# Nanobody variants against an HTH merR-type domain-containing protein

The target, an HTH merR-type domain-containing protein: MLTFTRGKLSKMSGVHIETIRFYENEGVLPEPKRAHNGYRLYDKKYVLMLSFITEARKLDFSLKEIREIIKSLFEKQSKTEAEQLLEQKVEDIQHSIQELKKRKAAIQLLTKQTIANIS

The starting nanobody, numbered sequentially along its chain: QVQLQESGGGLVQPGGSLRLSCAASGFTISTYNMSWVRQAPGEGREWVSSIFFLTGLTYYADSVKGRFTIARDNVKNTLYLLMDSLKSDDTAVYYCARADFKSLDLSWGQGTQVTVSS

Predicted complex (target, then binder):
Amino acid sequence: MLTFTRGKLSKMSGVHIETIRFYENEGVLPEPKRAHNGYRLYDKKYVLMLSFITEARKLDFSLKEIREIIKSLFEKQSKTEAEQLLEQKVEDIQHSIQELKKRKAAIQLLTKQTIANIS
Amino acid sequence: QVQLQESGGGLVQPGGSLRLSCAASGFTISTYNMSWVRQAPGEGREWVSSIFFLTGLTYYADSVKGRFTIARDNVKNTLYLLMDSLKSDDTAVYYCARADFKSLDLSWGQGTQVTVSS
Repeated sequence: MLTFTRGKLSKMSGVHIETIRFYENEGVLPEPKRAHNGYRLYDKKYVLMLSFITEARKLDFSLKEIREIIKSLFEKQSKTEAEQLLEQKVEDIQHSIQELKKRKAAIQLLTKQTIANIS
Repeated sequence: QVQLQESGGGLVQPGGSLRLSCAASGFTISTYNMSWVRQAPGEGREWVSSIFFLTGLTYYADSVKGRFTIARDNVKNTLYLLMDSLKSDDTAVYYCARADFKSLDLSWGQGTQVTVSS
């Protein structure tokens, strides 16, 4: 059973130590088990969690959303719940696309009215 | 059965180039986050580069940025690491790694040795 210190986790995951601490403080990265001497023990699942967090941040997931997905995948081990959370995000994005299309159309109409009234 | 087979390592002079390959079997690489990690003599494993399947985005360690390129060939089911401007500090065993969120597992191959002699 391979375990890492936070420094080795940083090297293995490519995530800066300060960023790992931030995710721990925000509750996005769950509290690791501790060794008898009190040191934090990270395992390979933490490399997987950091990989997911990195990608999800690029997909504009909020820290709250990421926290819930991490809990579903790694604490609850409920792939069905995690899939539902991801599907909800897709629906949220789809609604935002429709609202942006409405906004675009309104601005285009306003532009036409402004130009038509200038002469 | 999941297998990762690295190849393409060797001895190269500083400033030289190599292309590493990771042939994958038992799974489709385009549906997993794939990475290269390396281990220098007497050191722990260090992340080098990743390609994330959801975004297609690539990421690099600062020490290799601008010199290395990660790529995949979905037809050949093979991950590549194109290494240019090699330095002695790049001497290591290079491993291909697969992150699997379904099985909650991180797996890697046997590694391929890259030696950059000064």

All structures and binding effects described here are computed predictions, not measurements.

## The end of CDR3

Q: In the starting design, our first baseline, binder L106 rests against target V47. What does L to D at position 106 do?

A: Predicted affinity decreases sharply, and the variant has no reliable bound structure. The likely cost is putting a negative charge where a hydrophobic side chain meets a hydrophobic surface.

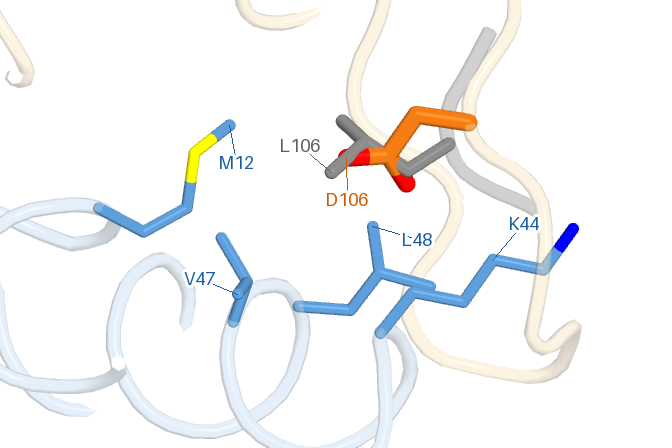
L to D at position 106, overlaid on the baseline pose, with the old side chain gray, the new one orange and target M12, K44, V47 and L48 blue. Each close-up shows one of several predicted models, with close polar atoms joined by dashes; the discussion ignores those that don't recur across predictions.

Q: What about L to Q at position 106, an uncharged swap beside the same target V47?

A: This variant is also predicted to bind far more weakly, and its placement is uncertain. Glutamine is neutral but polar, so charge alone is probably not the problem.

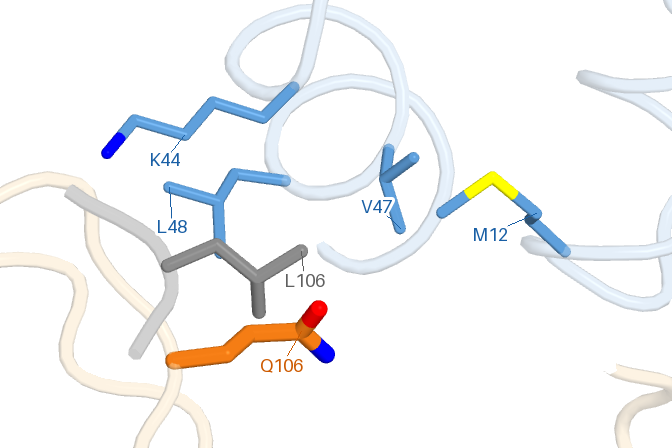
L to Q at position 106, near target M12, K44, V47 and L48.

## CDR2 and CDR3 along the target's helices

Q: Binder F52 lies against target S51, T54 and E55. How does F to W at position 52 fare?

A: Predicted affinity is about unchanged, so the baseline stays. The tryptophan touches target E55 and L59. Binder Y59 gains contact with E55, while binder L54 and T55 lose their backbone hydrogen bonds to it, so gains and losses may cancel.

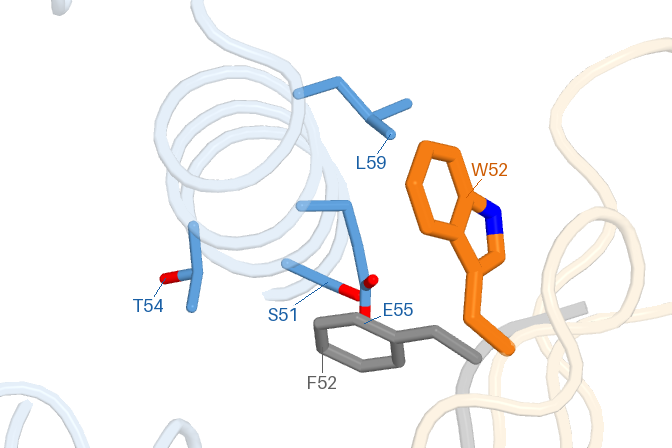
F to W at position 52, with target S51, T54, E55 and L59.

Q: Binder F101 sits among target L48, F52 and F74. What follows from F to L at position 101?

A: The swap is predicted to be harmless, but is not kept. Leucine reaches the same residues, suggesting that this contact does not require an aromatic ring.

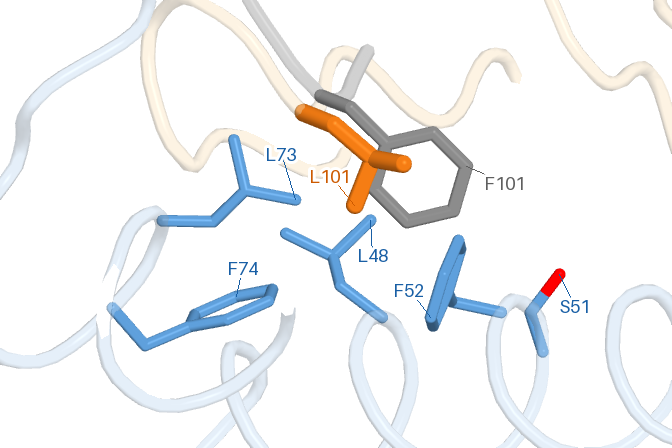
F to L at position 101, with target L48, F52 and F74.

Q: Binder D100 only grazes target L48, while F101 meets target L48, F52 and F74. What if D to V at position 100 comes with F to Y at position 101?

A: The pair is predicted to be very harmful, leaving no dependable pose to inspect. This round alone cannot assign the loss to either swap.

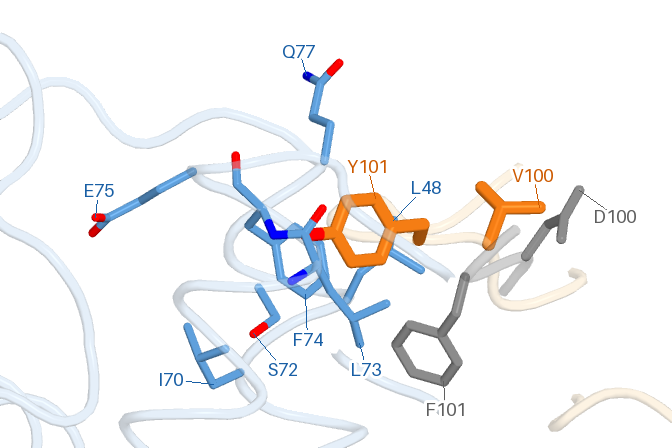
D to V at position 100 and F to Y at position 101, overlaid on the baseline pose near target L48, L73 and F74.

Q: Binder L57 leans on target K58. Does L to Y at position 57 change anything?

A: The variant is predicted to bind about as tightly, and the baseline stands. Tyrosine also leans on K58, whose long carbon chain can probably accommodate either partner.

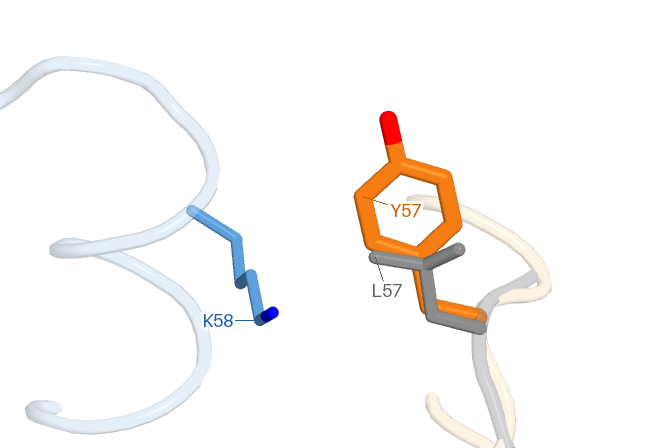
L to Y at position 57, beside target K58.

Q: Binder F101 touches target L48, F52 and F74, and binder K102 touches target K79. What comes of F to Y at position 101 plus K to R at position 102?

A: Predicted affinity holds roughly level, and neither swap is kept. Y101 retains the packing and adds hydrogen bonds to target S51 and the backbone of target F52. Perhaps offsetting that, R102 puts its positive charge near K79, and binder L54 and T55 lose their backbone bonds to target E55. Since tyrosine is tolerated here, the earlier paired loss probably involves replacing binder D100.

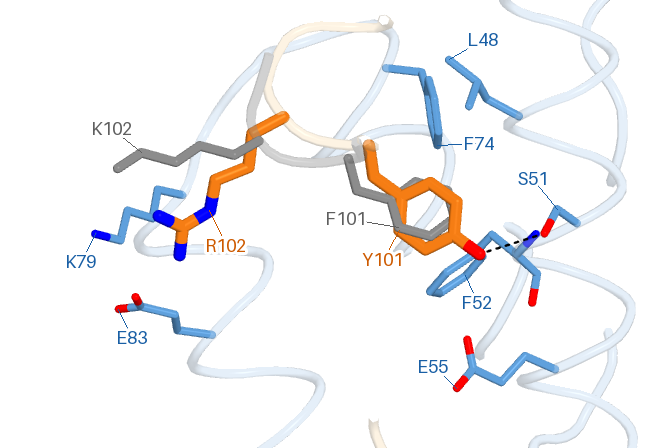
F to Y at position 101 and K to R at position 102, with target S51, F52, F74 and K79.

Q: Back at binder L106 and its partner, target V47, what is the effect of L to V at position 106?

A: Much weaker binding is predicted, with no trustworthy pose. Valine is hydrophobic, but shorter and branched closer to the backbone. Taken with aspartate and glutamine, it suggests that this site needs leucine's reach and shape as well as its oiliness.

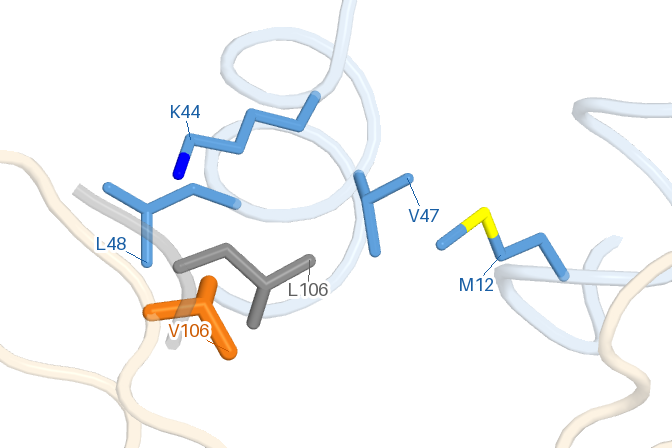
L to V at position 106, near target M12, K44, V47 and L48.

## Position 102 and the surface around target K79

Q: Binder K102 lies against target K79. What happens with K to W at position 102?

A: Predicted affinity increases, and this variant becomes the baseline. W102 settles against target A82 and L86, and binder F101 now reaches target L73. The large ring probably helps by covering nonpolar surface that lysine leaves unused.

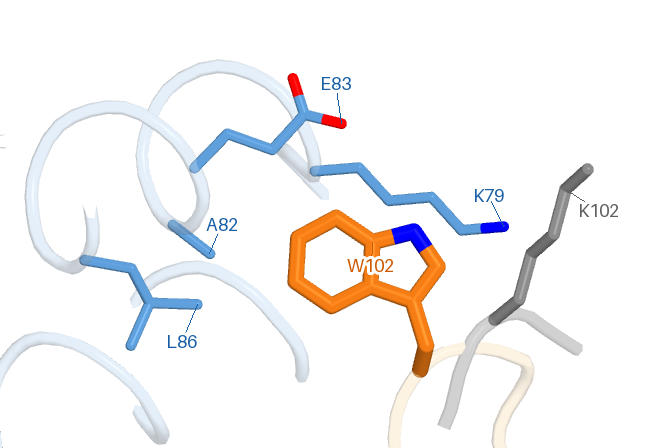
K to W at position 102, with target K79, A82, E83 and L86.

Q: Binder N33, in CDR1, now hydrogen-bonds to target S51 and E55, while W102 covers target A82 and L86. How do N to T at position 33 and W to R at position 102 fare together?

A: The variant is predicted to bind more weakly. T33 keeps only the bond to E55, and R102 trades the nonpolar contacts for a backbone hydrogen bond with target K79. Binder L57 also leaves target K58, and F101 leaves target L73. Lost packing is a plausible cause, though either swap could contribute.

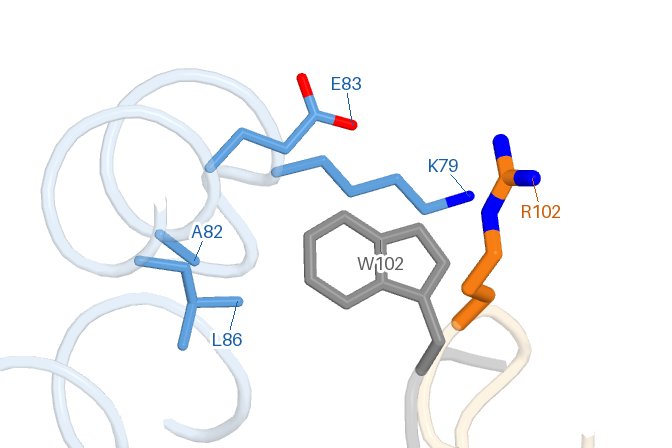
W to R at position 102, with target K79, A82, E83 and L86.

Q: And if only the tryptophan on target A82 and L86 changes, with W to E at position 102?

A: Predicted affinity decreases, so W102 stays. Glutamate merely brushes target K79, and binder F101 loses target L73. A charge opposite to that of K79 apparently cannot make up for the hydrophobic contact.

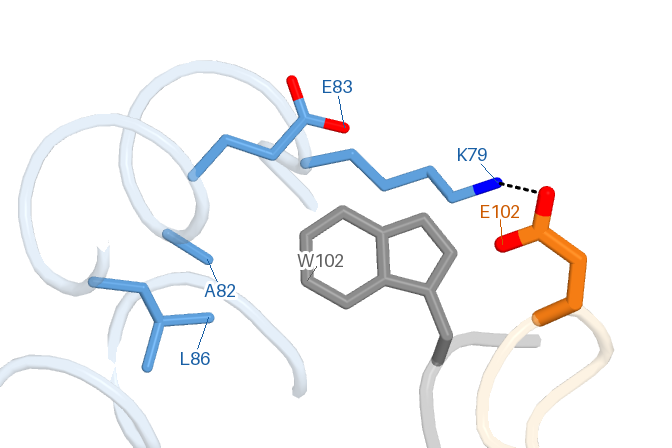
W to E at position 102, with target K79, A82, E83 and L86.

## CDR3 around target L48 and F74

Q: Binder D105, which forms a salt bridge with target K44 in the starting design, only skims target L48 in this baseline. What does D to I at position 105 do?

A: The swap is predicted to be very harmful, and no convincing pose emerges. Such slight contact does not explain the loss. An acidic side chain may support the loop's shape or suit the nearby positive charge.

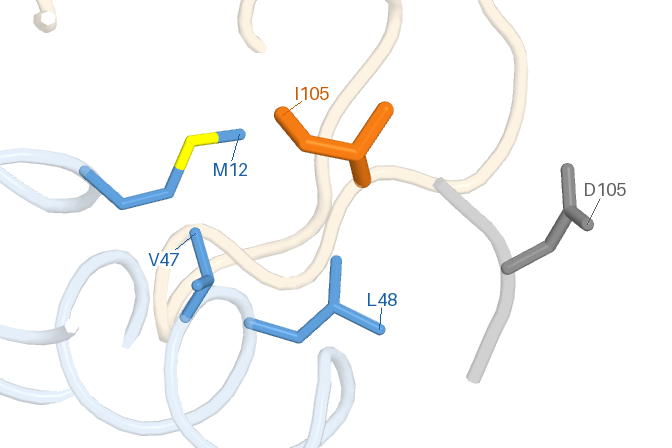
D to I at position 105, overlaid on the baseline pose near target M12, V47 and L48.

Q: Binder D100 grazes target L48, and binder L104 rests on target F74. What results from D to I at position 100 with L to Y at position 104?

A: Predicted affinity decreases steeply, and the binder cannot be placed reliably. Neither swap is isolated, but both rounds that replace D100 with a branched hydrophobic residue fare badly, hinting at a structural role for the aspartate.

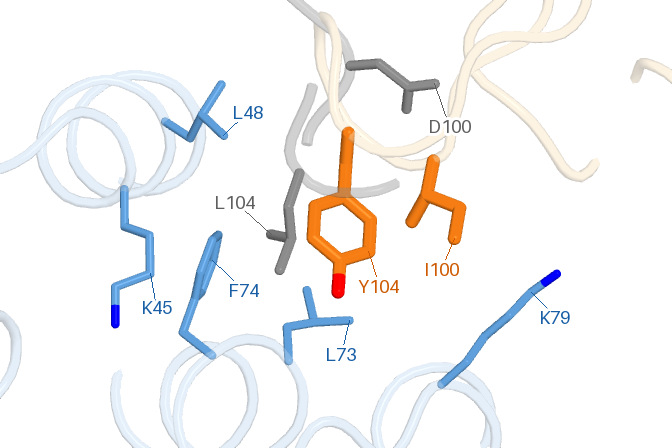
D to I at position 100 and L to Y at position 104, near target K45, L48, L73 and F74.

Q: Binder F53 hardly reaches target E55, and L104 still rests on target F74. What about F to Y at position 53 with L to F at position 104?

A: This variant is predicted to bind more tightly, and both swaps enter the baseline. Y53 stays at the margin, while F104 spreads across target K45, L48, L73 and F74. Binder N33 loses its bond to target S51, and binder L54 and T55 lose packing against target L59 and E55, respectively. The wider contact at 104 is the likelier source of the gain, though the swaps are not tested separately.

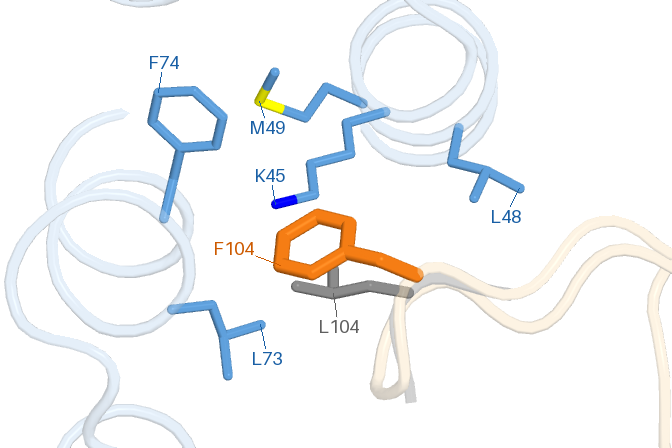
L to F at position 104, with target K45, L48, M49, L73 and F74.

Q: With binder F104 against target K45, L48, L73 and F74, how does F to W at position 104 turn out?

A: The swap is predicted to be helpful and joins the baseline. W104 keeps those contacts and adds target M49, so its larger ring probably fills this mostly hydrophobic patch more completely.

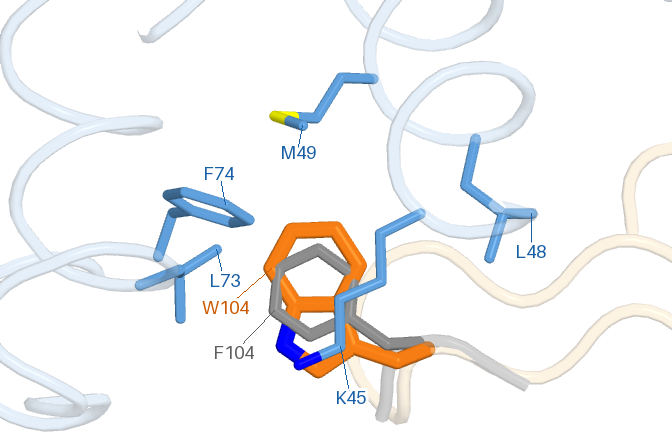
F to W at position 104, with target K45, L48, M49, L73 and F74.

Q: Binder D105 now makes glancing contact with target K44 and L48. What follows from D to E at position 105?

A: Predicted affinity barely moves, and D105 stays. The longer glutamate forms a salt bridge with K44, but such pairs compete with water at a protein surface, which may be why it adds so little.

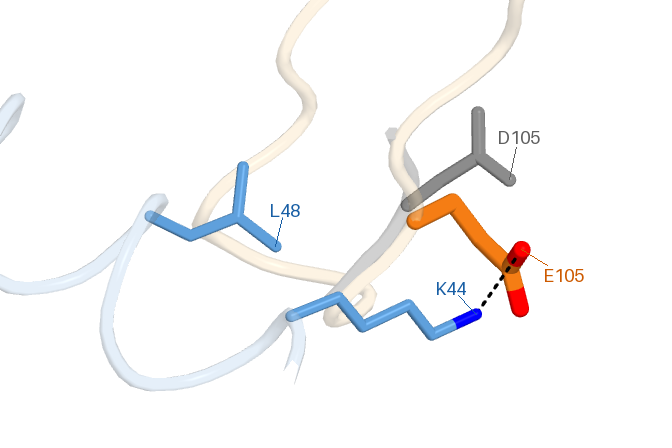
D to E at position 105, with target K44 and L48.

Q: Binder T55 touches target E55 and L59, with a backbone hydrogen bond to E55, and W104 covers target K45, L48, M49, L73 and F74. What do T to I at position 55 and W to D at position 104 do together?

A: The variant is predicted to bind far more weakly, has no credible pose and is set aside. Putting a small charged group on the hydrophobic patch is the likely cause, although the swap at 55 may share the blame.

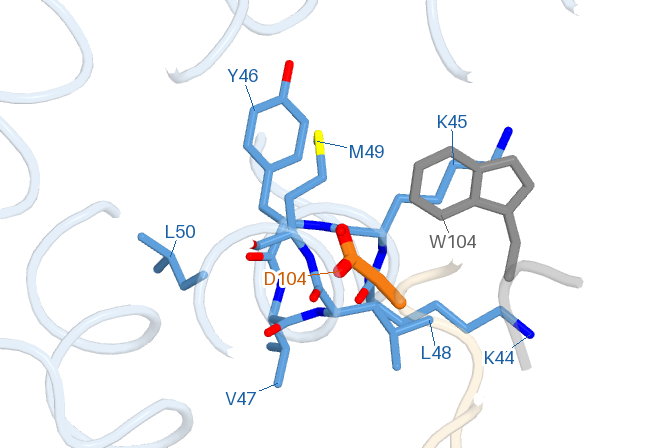
W to D at position 104, overlaid on the baseline pose near target K45, L48 and M49.

## The whole interface

The best design carries F to Y at position 53, K to W at position 102 and L to W at position 104, and is predicted to bind far more tightly than the start.

Its sequence: QVQLQESGGGLVQPGGSLRLSCAASGFTISTYNMSWVRQAPGEGREWVSSIFYLTGLTYYADSVKGRFTIARDNVKNTLYLLMDSLKSDDTAVYYCARADFWSWDLSWGQGTQVTVSS

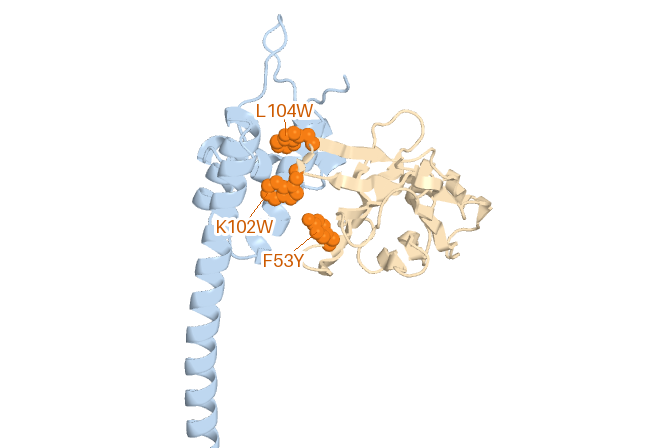
The final complex, with the target pale blue, the binder pale orange and side chains that differ from the start as orange spheres.

The predictions favor large hydrophobic side chains in CDR3. In the final model, W104 covers target K45, L48, M49, L73 and F74, while W102 now meets target F52, L73 and L86. Binder F101 shares this surface, and leucine or tyrosine appears tolerable in its place. Position 106, against target K44 and V47, favors leucine.

Elsewhere, binder N33 and the backbone at L54 and T55 hydrogen-bond to target E55, and binder L57 and Y59 rest on target K58. Larger aromatics at binder positions 52 and 57 bring no predicted gain. Framework V37, W47 and W108, which are never varied, cover target K11 through G14.

The predictions argue against charged residues at 102 and probably 104, and against polar or shorter ones at 106. They also favor keeping an acid at 105 and probably aspartate at 100, even though those aspartates scarcely meet the target.